# A minibinder against a strand and flanking surface of an archaeal endonuclease

A tyrosine marked the site, projecting from a β-strand beside a hydrophobic patch bordered by charged residues. The target was the tRNA intron endonuclease catalytic domain-containing protein of a Micrarchaeota archaeon, and the binder was a 71-residue miniprotein. Structures and binding effects alike were evaluated in silico by a model, and none was measured.

Target sequence: MGEKGGGAGNRDLRIEDVHMGKLEGEFFIEDDESKIERLELIGAGVREGEILKLPLIEAAYFEGKGFLGSGKSEGELLELAASSDSLATEKFAVLKHLRDKGYIVRDGEGKSDFMRIYRKGIRIGEDRSESVVKVLREGEKPELAPDLEKAGRMRKALVYAFVGKEGGILFVKAYRVGFD

Starting binder: MRLRALDDNGRVILELDAELVDEDDDEEARKKSKRKLRAMLRRIIAAALELEATAVEADDDSPVPVLSASR

In silico complex, binder last:
């Protein structure tokens, strides 16, 4: 076979024609400098030296926008995310909604229950995040006092996002008033 | 919609600003979404009672129940 597979130029893209990052554990790893620079400008992922690490729900979002070129679909990336985070689907819905409205939204790193939200149109490094979001399923009872204490220690507003099975999202911003 | 949780003295101790993101322009889907909103708000009200709140009020004309401690 002197040519690449017979599907070249059709629906099937040849691997040699696409530079793709790698899936490693709970992250998509991007190592193409030009792609890393573009992703950093929109507040995506965390740079570690010469690579950028994207949480899988962030990778799924950018793949669905046609930005990433991961070799996997948005749905496949979400399935991988769900294997390690039982709230991956709900978190993705919240992330997608907010990013589609122009907010920068970052998944929590490792041990945080919160996603971080930045003001609309702000590049990372120009301002600090305004709020943290805790994603819950419809029907879950929030642990309001501990969550308010965590958000208060971070000096961020607390927002709950309750995600229904049919796609609705209820956002609730909660404020503690007064000192007792 | 804004909800306020009050203590025994009628002081506001917590405020909740709620917004339902509803992509539907279908009236039947909107009714279903409102029922879900109310069910979710009841869970938030229950959580507010753990902060020693004894009543919850809505700022709009919403029929969200006001919970009061018995005397």
């Amino acid at each position: 076979m002197g040519e690449k597979g017979g599907g070249a130029g059709n629906r099937d893209l040849r691997i040699e024609d696409v530079h793709m990052g790698k899936l490693e554990g709970e992250f998509f790893i991007e190592d193409d400098e030009s792609k890393i620079e573009r992703l950093e400008l929109i507040g995506a992922g965390v740079r570690e030296g010469e690579i950028l690490k994207l949480p899988l729900i962030e990778a799924a979002y950018f793949e669905g926008k046609g930005f990433l070129g991961s070799g996997k679909s948005e749905g496949e990336l979400l399935e991988l995310a769900a294997s390690s985070d039982s709230l991956a689907t709900e978190k993705f819905a919240v992330l997608k909604h907010l990013r589609d409205k122009g907010y920068i939204v970052r998944d929590g790193e490792g041990k945080s229950d919160f996603m971080r939200i930045y003001r609309k149109g702000i590049r990372i490094g120009e301002d600090r995040s305004e709020s943290v979001v805790k994603v819950l399923r419809e029907g879950e009872k929030p642990e309001l006092a501990p969550d308010l204490e965590k958000a208060g220690r971070m000096r961020k507003a607390l927002v709950y996002a309750f995600v229904g099975k049919e796609g609705g999202i209820l956002f609730v911003k909660a404020y503690r008033v007064g000192f007792d | 919609m804004r909800l306020r949780a009050l203590d025994d003295n009628g002081r506001v101790i917590l405020e909740l600003d709620a917004e339902l993101v509803d992509e539907d322009d279908d009236e039947e889907a909107r009714k279903k979404s409102k029922r879900k909103l109310r069910a979710m708000l009841r869970r938030i009200i229950a959580a507010a009672l753990e902060l020693e709140a004894t009543a919850v009020e809505a700022d709009d004309d919403s029929p969200v129940p006001v919970l009061s401690a018995s005397r």

The binder's second strand paired with the target strand running from Ile169 through Tyr175 to Val177, while its first helix lay across the neighboring surface. Below, residues numbered up to 71 are the binder's, and higher numbers are the target's. Each mutant was built on and compared with the reference, the best design up to that point.

## The paired strand and adjoining helix

The first mutant changed Leu20 to Glu in the strand, and Ala46 to Glu and Leu51 to Phe in the helix. Leu20 had rested on Leu170, Ala46 had grazed Lys141, and Leu51 had touched Leu144 and Ala145. After these replacements, the binder was predicted to bind as before, and the reference stood. Phe51 extended to Leu148 and Arg176, and Glu46 met Lys141, but Glu20 nearly lost Leu170. Gains and losses may have cancelled.

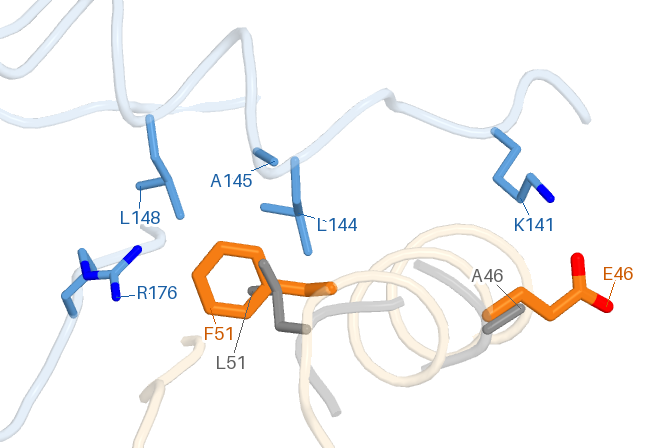
Leu51 to Phe and Ala46 to Glu near Lys141, Leu144 and Arg176, with old side chains gray, new ones orange and target residues blue. Throughout, dashed lines are the polar contacts of just the one model drawn; only those that persist from model to model count as bonds in the text.

Next came Glu15 to Val, at a strand position that made a backbone hydrogen bond with Tyr175 and lay against Tyr175 and Val177. Under this replacement, predicted affinity moved upward, and the mutant became the reference. Val15 kept the bond and the tyrosine contact. Since it gained no contacts, the benefit may reflect the preference of β-branched residues for strands.

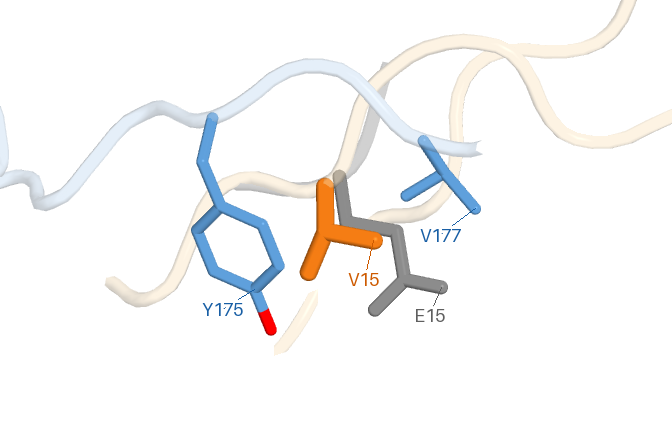
Glu15 to Val beside Tyr175 and Val177.

Arg2 to Glu was paired with Leu14 to Glu. Arg2, in the first strand, had brushed Tyr175, while Leu14 had packed against Tyr175 and Arg176. With both replacements, the binder was expected to bind far less avidly, and they were dropped. No reliable bound arrangement emerged, leaving no contacts to interpret. A charge at the previously nonpolar position 14 was one plausible cause.

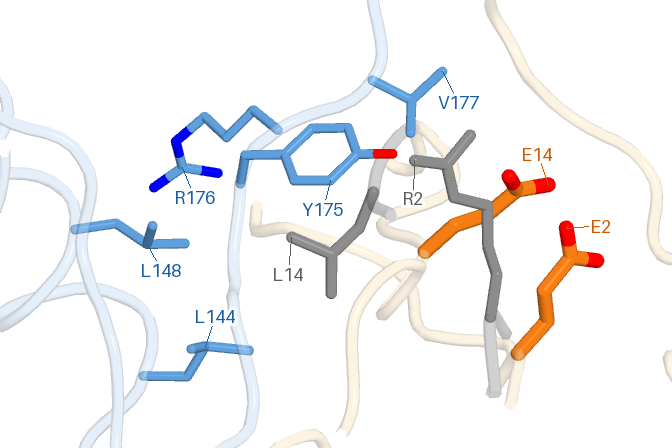
Leu14 to Glu and Arg2 to Glu, with Leu144, Leu148, Tyr175 and Arg176.

Leu14 to Ala then probed that contact with Tyr175 and Arg176 alone. After this replacement, the binder was predicted to bind more loosely, so leucine stayed. Ala14 only skimmed Tyr175, Arg176 and Val177, suggesting that a methyl group was too short to fill the space.

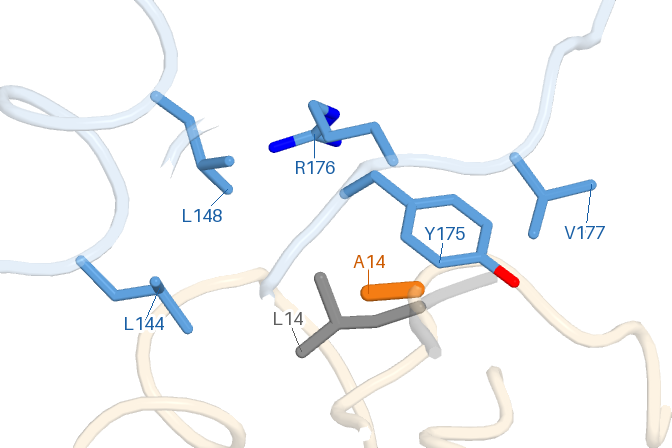
Leu14 to Ala near Tyr175, Arg176 and Val177.

## The helix face and its strand neighbors

Lys36 to Arg and Leu37 to Phe altered adjacent helix positions. Lys36 had touched Glu138 and formed a salt bridge with Glu166, and Leu37 had touched Leu170. Under this pair, computed affinity rose, and both were carried forward. Arg36 bridged both glutamates and hydrogen-bonded to the Gly167 backbone, while Phe37 stayed on Leu170. Either the added polar bonds or the larger hydrophobic ring could have helped.

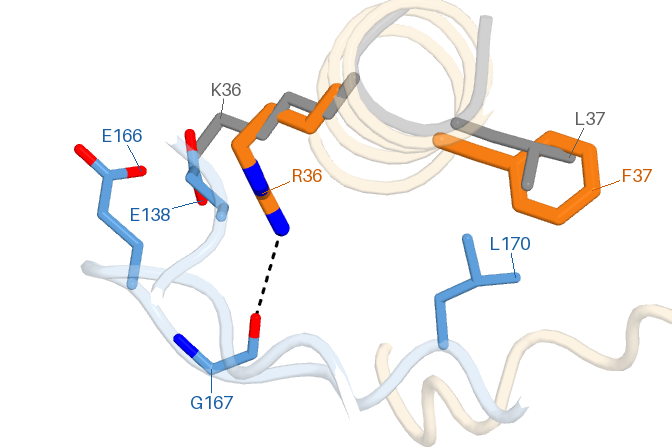
Lys36 to Arg and Leu37 to Phe with Glu138, Glu166, Gly167 and Leu170.

The next mutant combined Glu19 to Leu, Lys32 to Tyr and Phe37 to Val. Glu19 had paired with the Phe171 backbone, Lys32 had only grazed Glu166, and Phe37 had covered Leu170. With these replacements, the binder was predicted to bind far less avidly, and the reference stood. Leu19 and Tyr32 found new contacts, but the binder shifted and Val21 lost its backbone bond to Ile169. Wedging in a tyrosine near Gly168 while shrinking position 37 may have unseated this end of the interface.

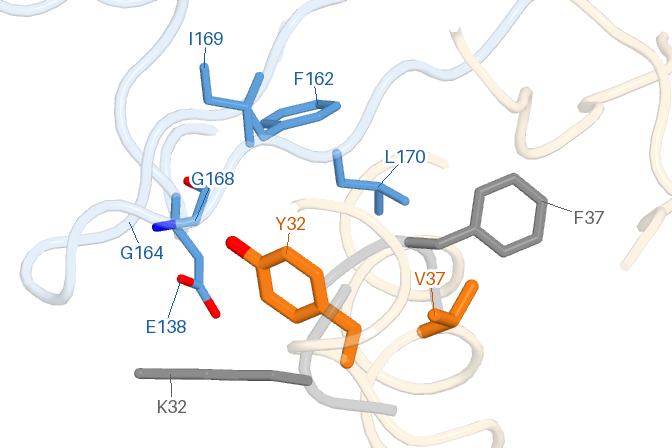
Lys32 to Tyr and Phe37 to Val near Gly168, Ile169 and Leu170, with the old binder laid onto the new pose.

Leu14 to Phe, Ile44 to Tyr and Glu50 to Val followed. Leu14 had lain on Tyr175 and Arg176, Ile44 had touched Pro142 and Tyr160, and Glu50 had formed a salt bridge with Lys141. After these replacements, modelled binding was looser, and none was kept. Phe14 traded Tyr175 for Leu148, Tyr44 bonded to the Glu140 backbone, and Val50 lost steady contact. The missing salt bridge or crowding by the rings could have been responsible.

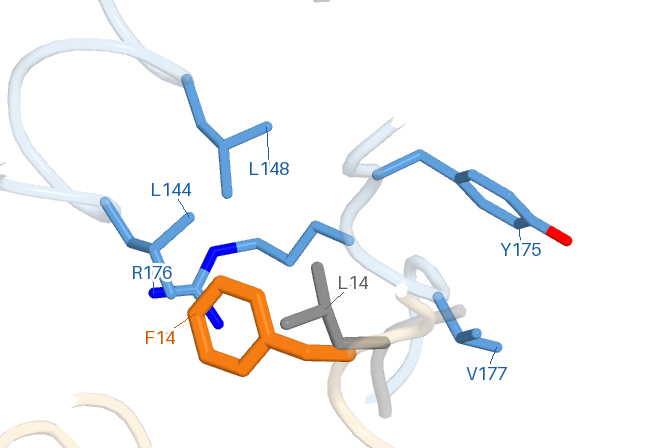
Leu14 to Phe among Leu144, Leu148, Tyr175 and Arg176.

## The ends and middle of the strand pair

Val21 to Asp changed a residue that packed against His97 and Phe171 and paired with the Ile169 backbone. Under this replacement, modelled affinity moved downward, so valine remained. Asp21 kept the backbone bond and added a hydrogen bond to His97, but left Phe171. The new bond probably could not repay the lost hydrophobic packing and the cost of stripping water from a carboxylate.

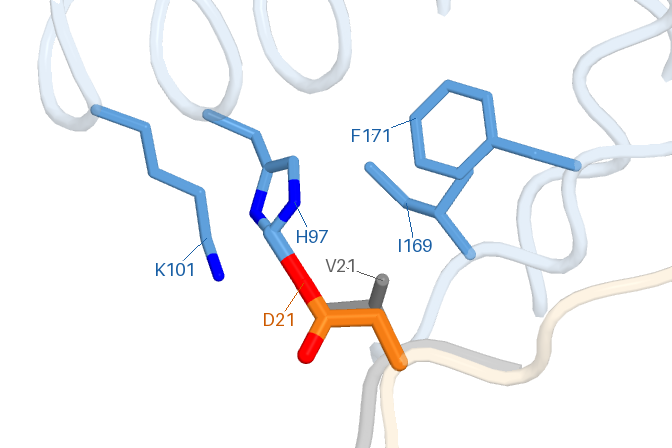
Val21 to Asp with His97, Lys101, Ile169 and Phe171.

Val15 to Leu came with Leu51 to Arg. Val15 had contacted Tyr175 and Val177, and Leu51 had contacted Leu144 and Ala145. With this pair, the model suggested much less avid binding, and it was discarded. Leu15 held Tyr175 but lost Val177, and Arg51 found no steady partner. Repulsion from the target's nearby Arg176 may have compounded a poorer strand residue.

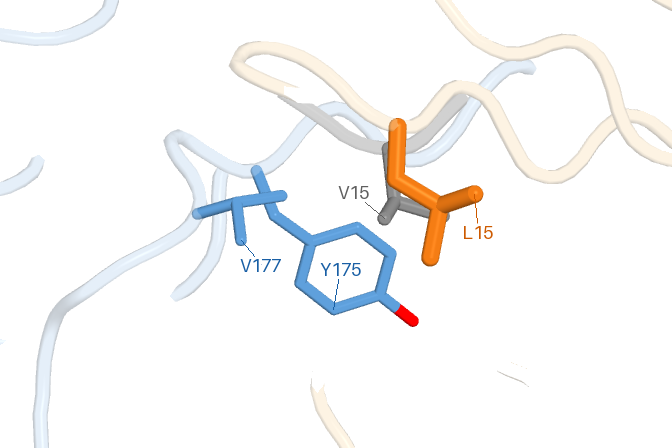
Val15 to Leu beside Tyr175 and Val177.

Val15 to Leu was then combined with Glu19 to Asp. Both old residues had made backbone bonds, to Tyr175 and Phe171 respectively. After these replacements, the binder was expected to bind more loosely, and the reference held. Contacts at both positions survived and did not explain the decline, although both new residues generally favor strands less than those they replaced.

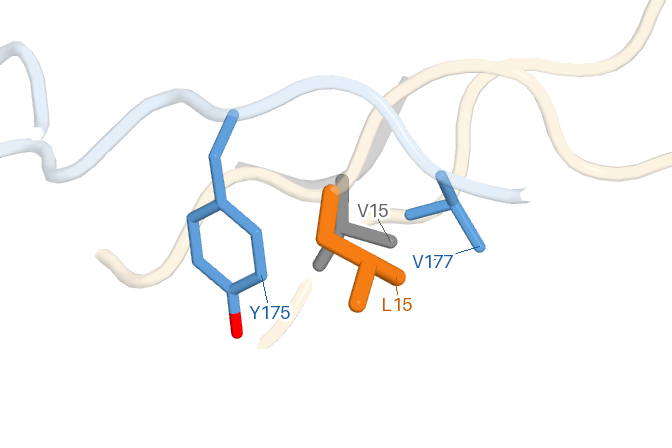
Val15 to Leu, in the mutant also carrying Asp19, with Tyr175 and Val177.

## The Gly139 loop and the hydrophobic patch

Met40 to Gln and Arg43 to Leu changed the middle of the helix. Met40 had touched Glu138, Phe162 and Leu170, while Arg43 had bonded to the Gly139 backbone and lain against Lys141. Under these replacements, predicted affinity rose, giving a new reference. Gln40 bonded to the backbone of Gly139 and Glu140 while still touching Phe162 and Leu170, and Leu43 rested on Gly139. Glutamine seemed suited to this polar–nonpolar boundary, though removing a positive charge near Lys141 may also have helped.

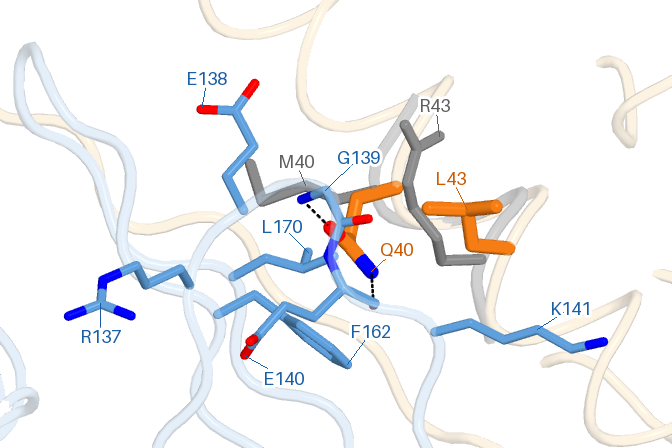
Met40 to Gln and Arg43 to Leu with Gly139, Glu140, Lys141, Phe162 and Leu170.

Leu16 to Phe was paired with Ala29 to Gln. Leu16, in the strand, had packed against Val172 and Ala174, whereas Ala29, in the helix, had no lasting contact. With both, the binder was expected to bind just as before, and neither was kept. Phe16 reached Leu144, but Val12 lost Val177 and Leu14 lost Tyr175, perhaps offsetting the gain. Gln29 stayed clear of the target.

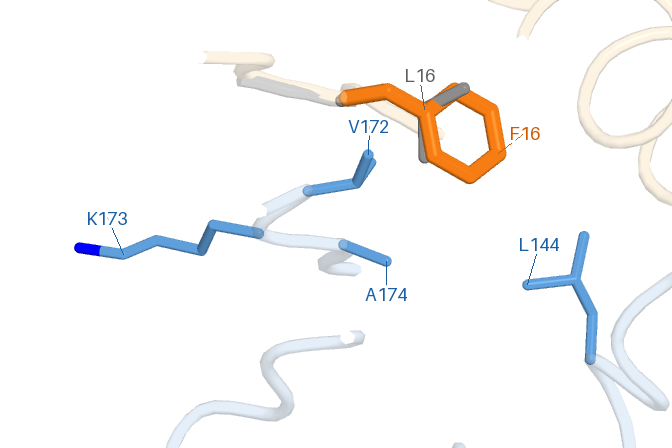
Leu16 to Phe with Leu144, Val172 and Ala174.

Val21 to Ala and Ile44 to Leu came next. Val21 had touched His97 and Phe171, and Ile44 had sat against Pro142, Phe162 and Val172. After these replacements, predicted binding was looser, and both were set aside. The new residues kept those partners, but Phe37 lost Phe162 and Gly168. Reduced bulk at position 21 or altered branching at 44 may have loosened the fit.

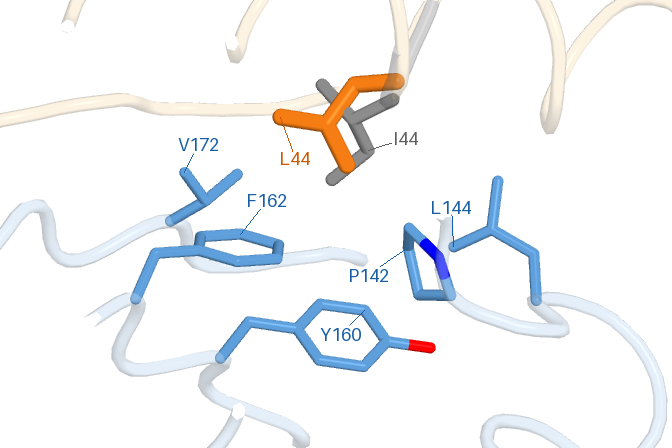
Ile44 to Leu among Pro142, Phe162 and Val172.

Leu16 to Phe returned alongside Ser33 to Ile and Arg36 to Val. Leu16 had touched Val172 and Ala174, Ser33 had no steady partner, and Arg36 had bonded to Glu138 and Gly167. Under these replacements, computed affinity moved upward, and all were carried forward. Phe16 again reached Leu144, Ile33 covered Gly167, Val36 rested on Glu138, and Phe37 gained Gly164. Given the earlier neutral mutant containing Phe16, nonpolar packing by the helix seemed the likelier source. The bonds made by Arg36 appeared dispensable here.

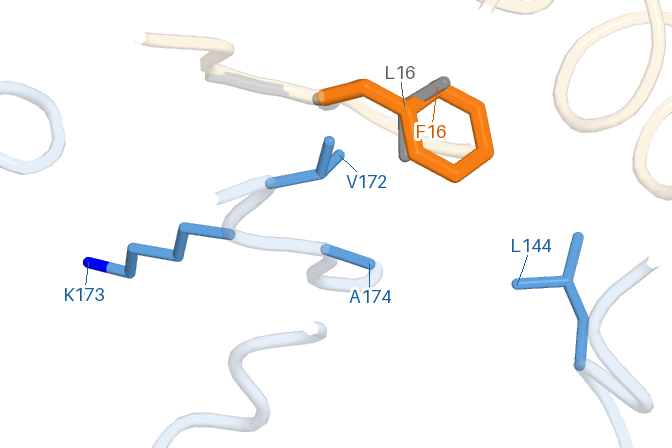
Leu16 to Phe, in the mutant also carrying Ile33 and Val36, with Leu144, Val172 and Ala174.

## The loops and interface margins

Arg11 to Glu reversed the charge of a loop residue with no steady target contact. With this replacement, the binder was predicted to bind just as before, and the reference was unchanged. Glu11 also found no partner, so charge there probably mattered little.

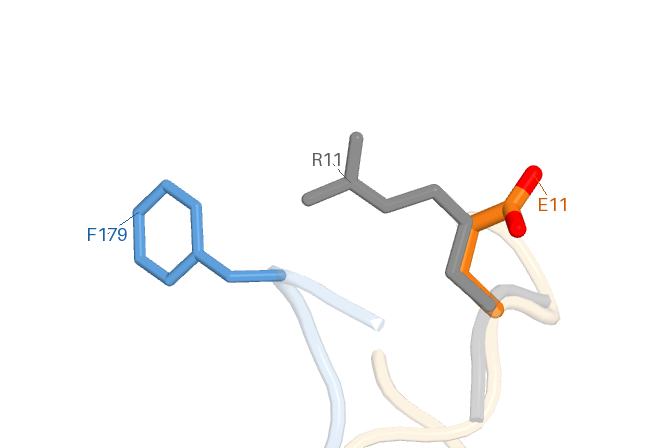
Arg11 to Glu with the target's Phe179.

Asp17 to Glu and Glu19 to Asp exchanged acidic residues that paired with the backbone of Lys173 and Phe171, respectively. After the exchange, the binder was expected to bind as before, and the mutant was not kept. Both backbone bonds persisted, and Glu17 hydrogen-bonded to Tyr175 as Arg2 let go of it. The tolerance of Asp19 here hinted that Leu15 had caused the earlier decline of that pair.

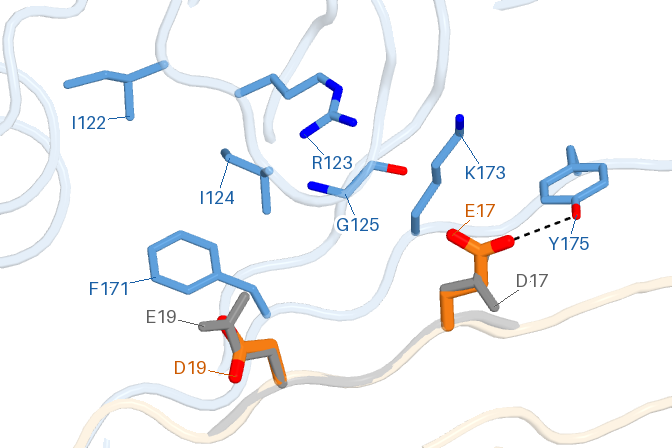
Asp17 to Glu and Glu19 to Asp along Phe171, Lys173 and Tyr175.

Val12 to Leu was combined with Leu51 to Glu and Glu52 to Gly. Val12, in a loop, had touched Val177, Leu51 had touched Ala145, and Glu52, just past the helix, had formed a salt bridge with Arg176. Under these replacements, predicted affinity rose, and the mutant became the reference. Leu12 stayed on Val177 and Gly52 made no steady contact, while Glu51 took over the salt bridge and lay against Leu144 and Ala145. Combining packing and charge pairing in one side chain may have helped, though no replacement was isolated.

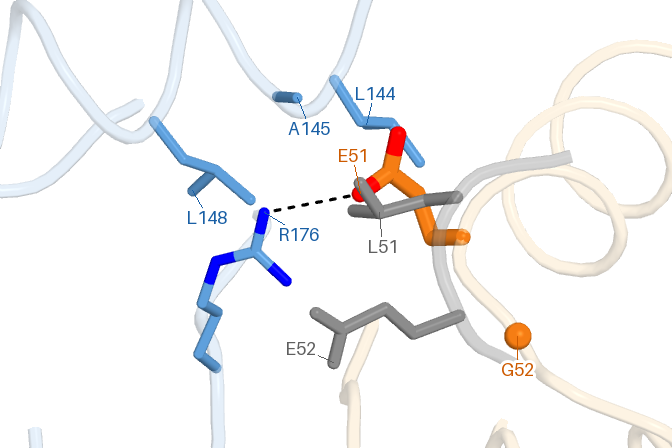
Leu51 to Glu and Glu52 to Gly with Leu144, Ala145, Leu148 and Arg176.

## What the target wanted from a binder

That last mutant was the best overall, with a confidently modelled interface and predicted binding far stronger than at the start.

Final binder: MRLRALDDNGRLILVFDAELVDEDDDEEARKKIKRVFRAQLRLIIAAALEEGATAVEADDDSPVPVLSASR

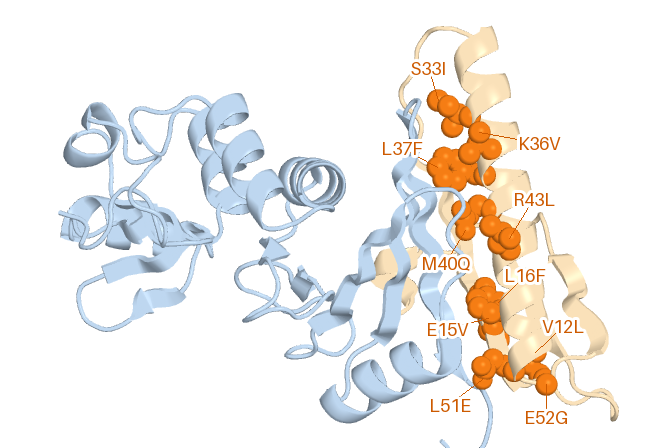
The final complex, with the target pale blue, the binder pale orange and side chains differing from the start as orange spheres.

The predictions favored a binder strand paired with the target's Ile169 to Val177 through the backbone of positions 13, 15, 17, 19 and 21. Single replacements supported leucine at 14, valine at 15 beside Tyr175, and valine at 21 against His97 and Phe171. Position 16 accepted leucine or phenylalanine over Val172.

For the helix, the evidence came from combined replacements. It favored phenylalanine at 37 and isoleucine at 44 on the patch formed by Phe162, Leu170 and Val172, with nonpolar residues at 33, 36 and 43 against the target's loops. Glutamine at 40 bonded to the loop backbone, and glutamates at 50 and 51 met Lys141 and Arg176.

The predictions argued against shortening Leu14 or putting aspartate at 21. Less directly, they disfavored a charge at 14, leucine at 15, arginine at 51, and bulk at 32 combined with a smaller residue at 37. Added hydrogen bonds were no assurance of better predicted binding when they cost hydrophobic packing or strand pairing.